Mutational analysis of a minibinder against a nucleoside diphosphate kinase regulator

The target was the nucleoside diphosphate kinase regulator from Pelagibacterium.

Target sequence: MSLFQVDGALPEIVVSRDDFIILSKLASAANTETGEDLIGELERATIAETETLPANVVRMGATVSYSIAGEAPRTVRLVYPADADIASGAISVLTPIGTALLGLKPGQSIGWTATDGRELQLKVIAVFGGSYDAGRPQQRASAPETPEDPGPFAA

Starting binder sequence: MSILEKFYKIEAKKLIRFFENEDYDSEEEADEFVENDFYALIYFVVVYVDDDEKEEYLKEARKYMKKFKKLSEELRKKAKQ

Folding the sequences together gives this model.
Amino acid sequence: MSLFQVDGALPEIVVSRDDFIILSKLASAANTETGEDLIGELERATIAETETLPANVVRMGATVSYSIAGEAPRTVRLVYPADADIASGAISVLTPIGTALLGLKPGQSIGWTATDGRELQLKVIAVFGGSYDAGRPQQRASAPETPEDPGPFAA
Amino acid sequence: MSILEKFYKIEAKKLIRFFENEDYDSEEEADEFVENDFYALIYFVVVYVDDDEKEEYLKEARKYMKKFKKLSEELRKKAKQ
């Protein structure tokens, strides 16, 4: 029930300032239904300073153990889209599960309606550190300098 | 070559490898992979492009969405042969 979560006296999710800035821009620019869902989560988020974000809050880069409908736990790493990799369990924040996990902590749940009309509930079991380098997210531009293009002068 | 085109070529190589290996269980999984390549371009724009230029870069990036979809359709057709 939403009353129980409201009665918790805190917003359901907490997002670091660095993550909030990037995620807001990404979600708005995506111009998709998933992007709109992420905007909705960010609008209700409490923003915390990145250095003080509790270690048990799902942040970008976190490894998260969760379950759906009380079934066996799954473990994923929450990443930006460029780092998504099914084989290694890295899921993009711009997926239904990724958007739902953001900003939660162990013991919290969030629900959504599946495409078949069933109400599903995700529950966070454990969160492990693994933050992105919060001091240097802008250094991601070095990704375009992949070794595959050995000639930086090829441009 | 613009930086967006350079990123597109990197992501297109990932698409080619993905479809050549046929490492997906459903058409929805393949579609999700293609959409994620588009989101990767969007992520680059929102992080590294100045706010004043961002809208122009986003319009350009959205053109690459069509290119990703067209490439994936060709690769799927080829894999079925």

All structures and mutational effects described here were derived by computation, and none was measured in an experiment.

The first variant carried L58M and gave a large predicted loss. In the starting design, L58 on the binder's third helix rested against target A29, whereas the methionine variant could not be placed on the target with confidence. Both side chains are hydrophobic, so the longer, unbranched and more flexible methionine may have fitted less well against the small alanine. The starting design remained the current lead.

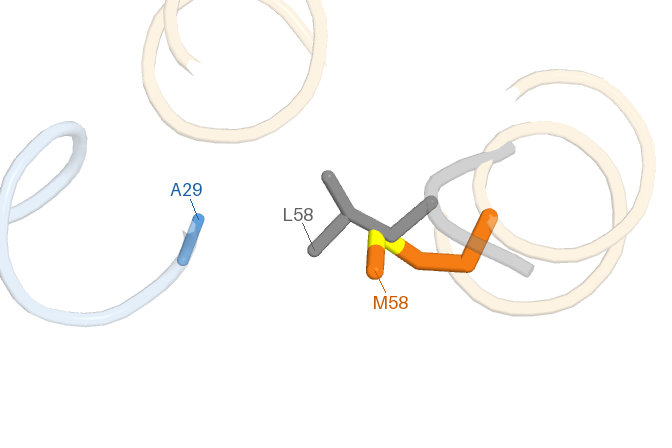
Binder mutation L58M near target A29, overlaid on the earlier pose, with the old side chain in gray, the new one in orange and target residues in blue. Here and below, any dashes link polar atoms that lie close in one sampled model; the text goes by what most predictions agree on, which may be fewer bonds.

With D23I/F38Y, the modelled interface improved. F38, on the binder's second helix, had only grazed target A30, but tyrosine formed a hydrogen bond to the backbone of that residue, which a phenylalanine side chain cannot do. In a binder loop, D23 had made no persistent contact, and I23 just reached target I86. The binder also shifted, bringing its R62 against target N31. The new hydrogen bond was a plausible source of the gain, although neither mutation was tested alone. This variant became the current lead.

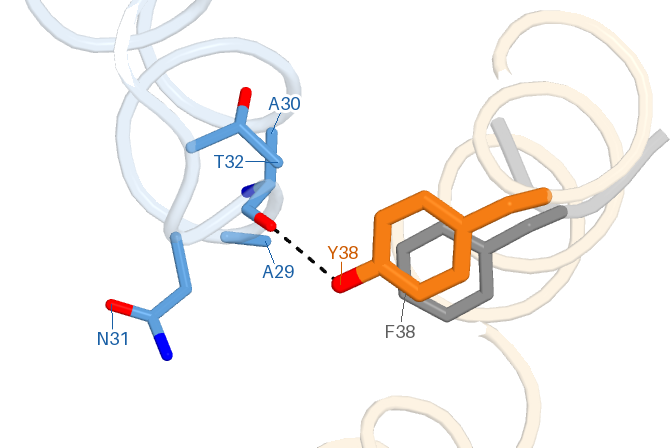
Binder mutation F38Y with target A29, A30, N31 and T32.

E29Q/L58I came out ahead in the prediction. On the second helix, E29 had lain against target I86, and the glutamine kept no regular contact. I58 packed against target A29 as leucine had, while an adjustment of the pose let binder R62 add a hydrogen bond to the backbone of target S28. The β-branched isoleucine may have seated the third helix better, or it may have helped to remove a charge from beside a hydrophobic residue. Both mutations were carried forward.

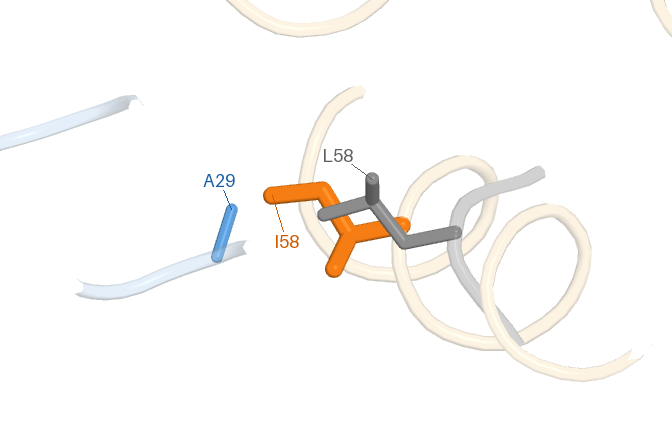
Binder mutation L58I with target A29.

The single mutation Y39E was predicted to be strongly deleterious. Y39, in the middle of the second helix, had packed against target A30, T32, P81 and L94 and formed a hydrogen bond with T32. With glutamate there, no reliable binding arrangement emerged. In this background, which still carried the nearby acidic binder residues E32 and E35, trading a broad aromatic surface for another negative charge was apparently too costly. The current lead was kept.

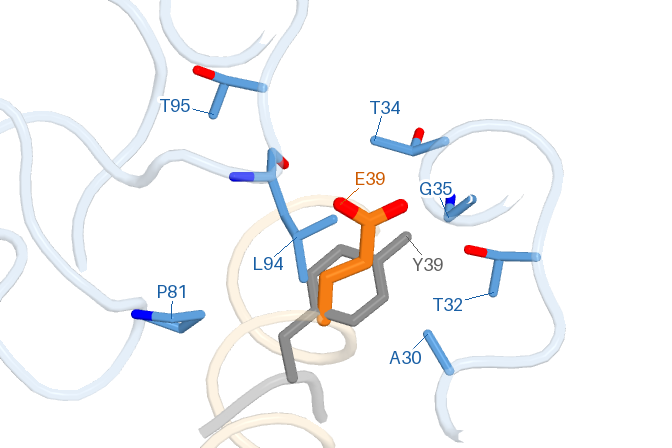
Binder mutation Y39E, overlaid on the earlier pose, with target residues including A30, T32, T34, P81 and L94.

N36M/Y48W underperformed in silico. Binder N36 had packed against target P81 and formed hydrogen bonds to its backbone and to target S92, and methionine replaced all of this with a contact to target A84. At the far end of the same helix, Y48 had touched target R140 and A141, of which tryptophan retained only R140. In the altered pose, binder F33 met target I86 and binder Y43 met target P81 and A82, while binder E28 left target T115. The added packing probably did not make up for the lost asparagine hydrogen bonds, though the tryptophan may have contributed to the loss. Neither mutation was retained.

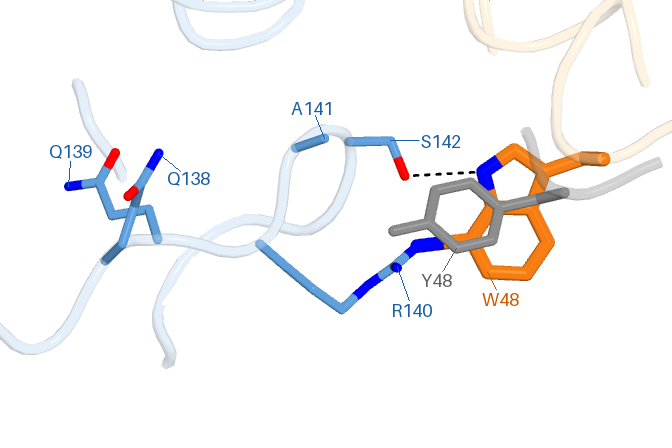
Binder mutation Y48W with target Q138 through S142.

For E32K/Y48A, the modelled interface deteriorated sharply. Binder E32 had only skimmed target P96, while Y48 had lain against target R140 and A141, and the variant yielded no trustworthy complex. Alanine removed the ring that supplied that packing, and lysine reversed a charge on the second helix. Either could have been responsible, and both were discarded.

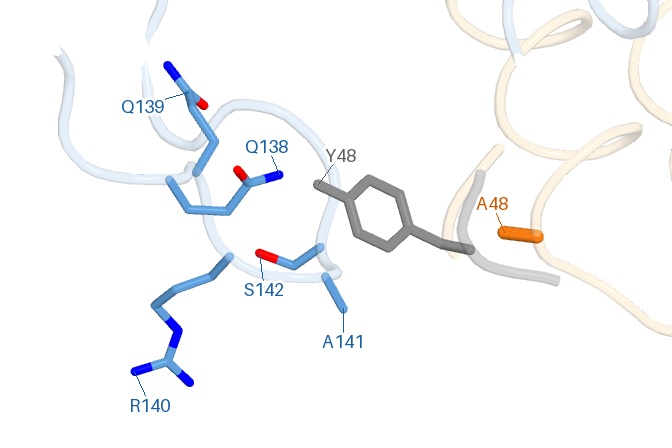
Binder mutation Y48A, overlaid on the earlier pose, with target Q138 through S142.

E32A/V46L came out behind the current lead in the prediction. Alanine at binder position 32 gave up the marginal contact with target P96. Further along the second helix, V46 had packed against target K25, and the longer leucine reached target L26 as well. However, the binder moved, its Y43 lost contact with target L26, and its E28 lost both packing and a hydrogen bond with target T115. Leucine may thus have gained its contact by displacing the tyrosine. The variant was not adopted.

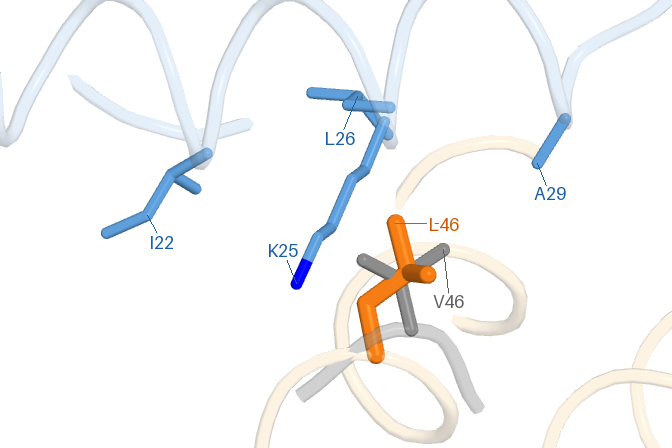
Binder mutation V46L with target I22, K25, L26 and A29.

A large predicted loss followed from I10M/R62K. I10, on the binder's first helix, had no consistent target contact. R62, on the third, had formed hydrogen bonds to the backbone of target S28 and A29 and lain against N31. The variant could not be positioned reliably. Lysine keeps the positive charge but lacks the planar guanidinium group that can bridge neighbouring carbonyls at the end of a helix, which made R62K the likelier cause, although an effect of I10M on the binder's fold could not be excluded. The current lead was unchanged.

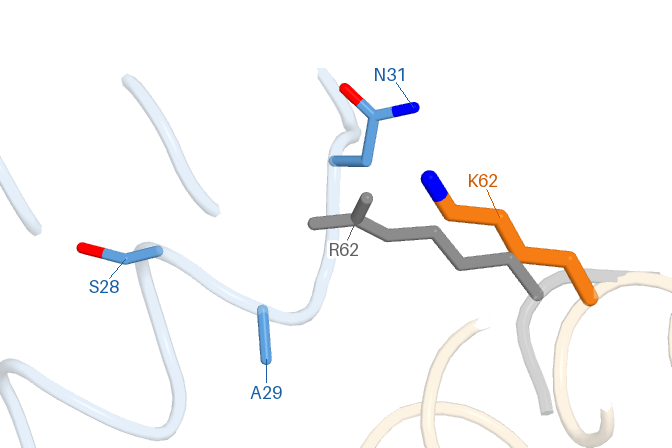
Binder mutation R62K, overlaid on the earlier pose, with target S28, A29 and N31.

E35L was predicted to be beneficial. On the second helix, E35 had made only glancing contact with target T34, and leucine made no lasting contact at all. The pose shifted, and binder E28 lost its hydrogen bond and packing with target T115, so the contacts did not explain the gain. Removing a charge from an acidic stretch of the binder may have helped. This variant became the current lead.

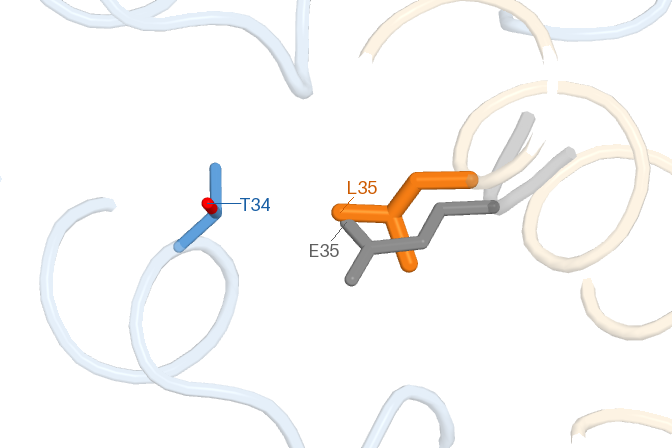
Binder mutation E35L with target T34.

A40E fell far behind in the prediction. A40, on the second helix, had fitted against target P81 and A82, and its replacement left no dependable model of the complex. A methyl group suits close contact with these small nonpolar residues, and glutamate probably brought more bulk than the site could hold, along with a charge that is costly to bury. Alanine was kept.

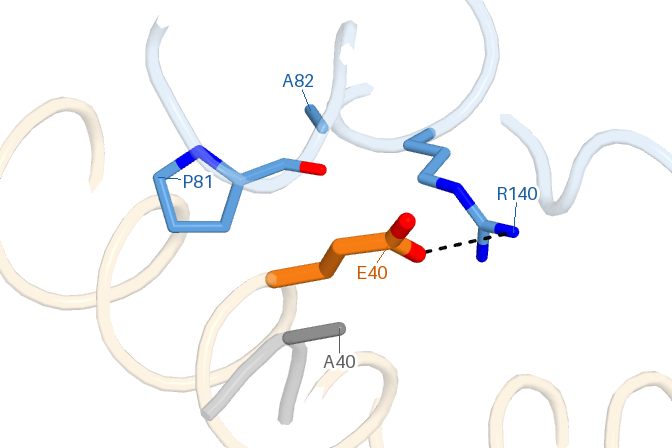
Binder mutation A40E with target P81, A82 and R140.

K13Q/I42F underperformed by a wide margin in silico. K13, on the binder's first helix, had merely brushed target P150, whereas I42 on the second had packed against target L26 and A29. No convincing pose was found for the variant. A rigid phenyl ring may have been too large for the space against the target helix, although its effect was not separated from that of K13Q. Neither was carried forward.

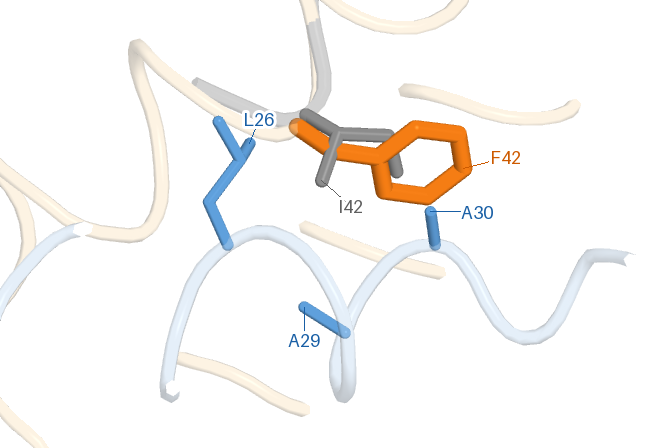
Binder mutation I42F with target L26, A29 and A30.

Y48G/R62M was predicted to be highly deleterious. In the current lead, binder Y48 lay against target P144, and binder R62 still bonded to the backbone of target S28 and A29 and touched N31. The variant had no well-defined placement. Methionine cannot donate those hydrogen bonds, and glycine both removes the aromatic ring and tends to destabilize a helix, so either change could account for the result. The variant was set aside.

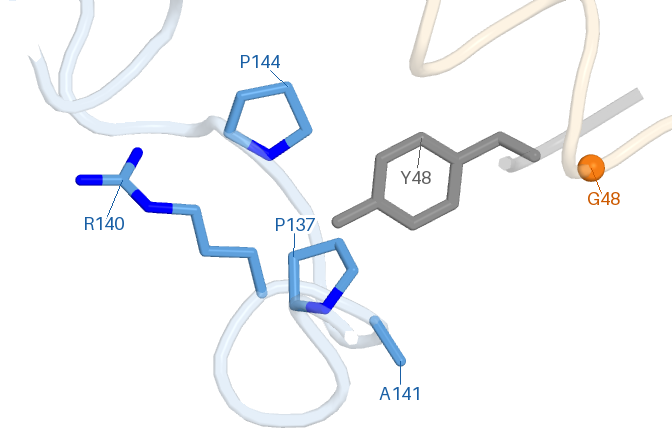
Binder mutation Y48G, overlaid on the earlier pose, with target P137, R140, A141 and P144.

The pair I42A/I58L produced a large predicted loss. Binder I42 had covered target L26 and A29, and binder I58 had also rested on A29, but the variant did not settle into a credible complex. Since leucine at position 58 had been compatible with a defined pose in earlier designs, suspicion fell mainly on I42A, which probably left a gap in the hydrophobic packing. Both isoleucines were retained.

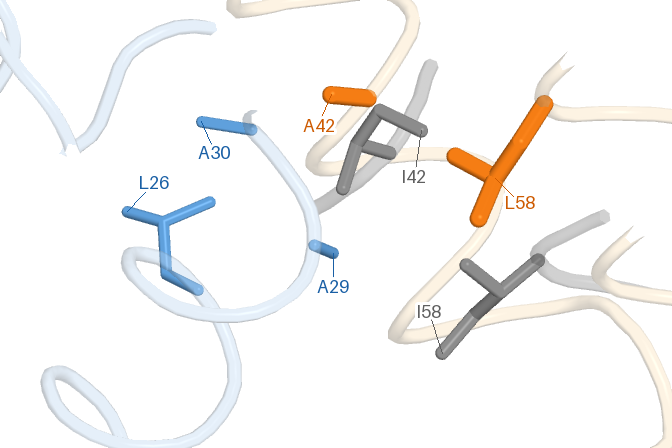
Binder mutations I42A and I58L with target L26, A29 and A30.

E32A/Y39E outperformed the current lead in silico. Binder position 32 exchanged a faint contact with target P96 for equally faint ones with target A154 and A155. Binder E39 gave up the tyrosine's contacts with target A30 and T32, but still packed against P81 and L94 and formed a new hydrogen bond with T34. As the pose adjusted, binder Y38 came against target T32 and binder I42 against target A30, covering what Y39 had vacated, while binder N36 lost its hydrogen bond to target S92.

Y39E had been strongly unfavorable on its own, but here both E32 and E35 of the binder had been replaced by uncharged residues. Reduced repulsion along the helix may have allowed the glutamate to be accommodated. The result also suggested that V46L had driven the loss seen with E32A/V46L, although the backgrounds differed. This variant became the current lead.

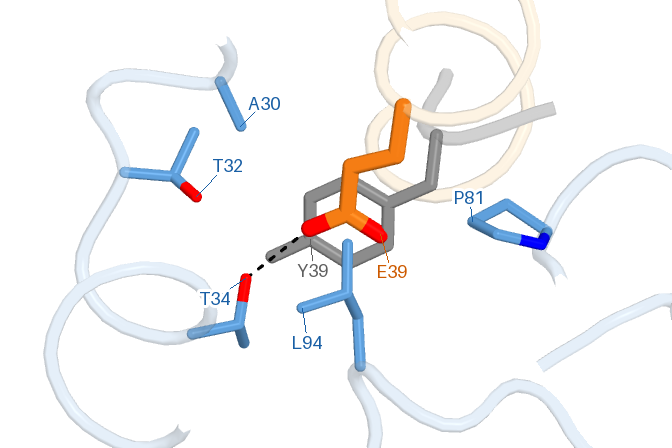
Binder mutation Y39E with target A30, T32, T34, P81 and L94.

With F33E/Y48V, the modelled interface deteriorated severely. Binder F33 had no stable target contact, binder Y48 now lay against target P137, and the variant could not be modelled on the target with confidence. Valine may have been too short to replace the ring, or glutamate may have disturbed the binder's own packing while restoring negative charge to the second helix. The current lead was kept.

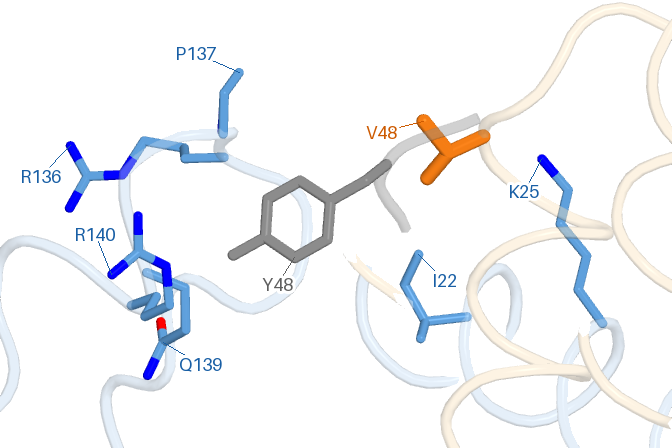
Binder mutation Y48V, overlaid on the earlier pose, with target residues including R136, P137, Q139 and R140.

A40V/K54E came out far behind in the prediction. Binder A40 had remained against target P81 and A82, and K54 on the third helix sat close to the like charge of target K25. Glutamate at position 54 might have been expected to relieve that repulsion, yet no reliable complex was obtained. Together with A40E, this suggested that position 40 had little room beyond a methyl group, although K54E was never assessed alone. Neither mutation was kept.

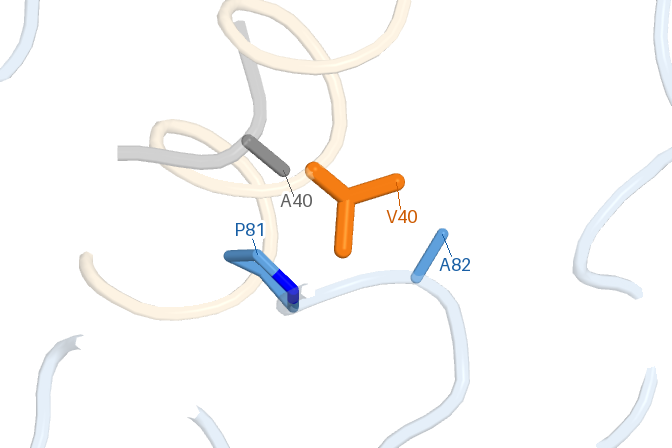
Binder mutation A40V with target P81 and A82.

The best design overall was therefore the E32A/Y39E variant, which carried D23I/E29Q/E32A/E35L/F38Y/Y39E/L58I relative to the start. It came out far ahead of the starting design in the prediction, and its interface was modelled with confidence.

Final binder sequence: MSILEKFYKIEAKKLIRFFENEIYDSEEQADAFVLNDYEALIYFVVVYVDDDEKEEYIKEARKYMKKFKKLSEELRKKAKQ

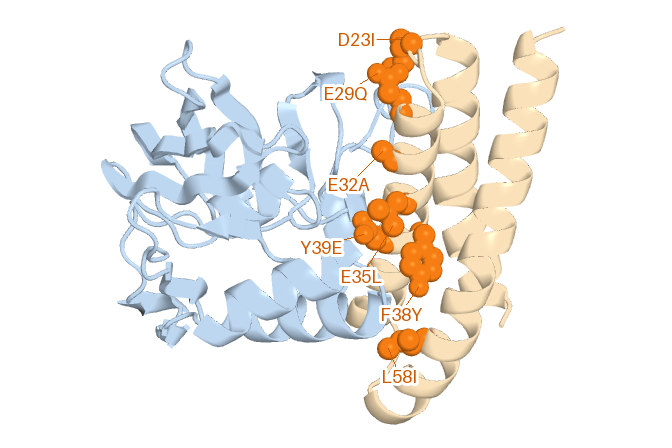
The complete final complex, with the target in pale blue, the binder in pale orange and side chains that differ from the start as orange spheres.

Taken together, the predictions favored a binder whose second helix spanned two mostly nonpolar patches of the target. Against target K25, L26, A29 and A30, they favored medium-sized branched side chains at binder I42, V46 and I58, with Y43 reaching across target L26, Y80 and A82. Against target P81 and A82, they favored the small A40, accompanied by binder F44. Hydrogen bonds to the target backbone surrounded this packing, from binder Y38 to A30, N36 to P81, R62 to S28 and A29, and K14 to A82. Position 39 needed to cover target P81 and L94, either as tyrosine or as a glutamate bonded to target T34, the latter favored only with positions 32 and 35 uncharged.

The changes to avoid, according to the predictions, were larger residues at binder position 40, methionine at 58, and glutamate at 39 alongside the original acidic neighbours. Variants that resized I42, lengthened V46 or replaced N36, R62 or Y48 also fared worse, although each carried a second mutation and Y48 had no constant partner on the target. The proximity of binder K54 to target K25 remained unresolved.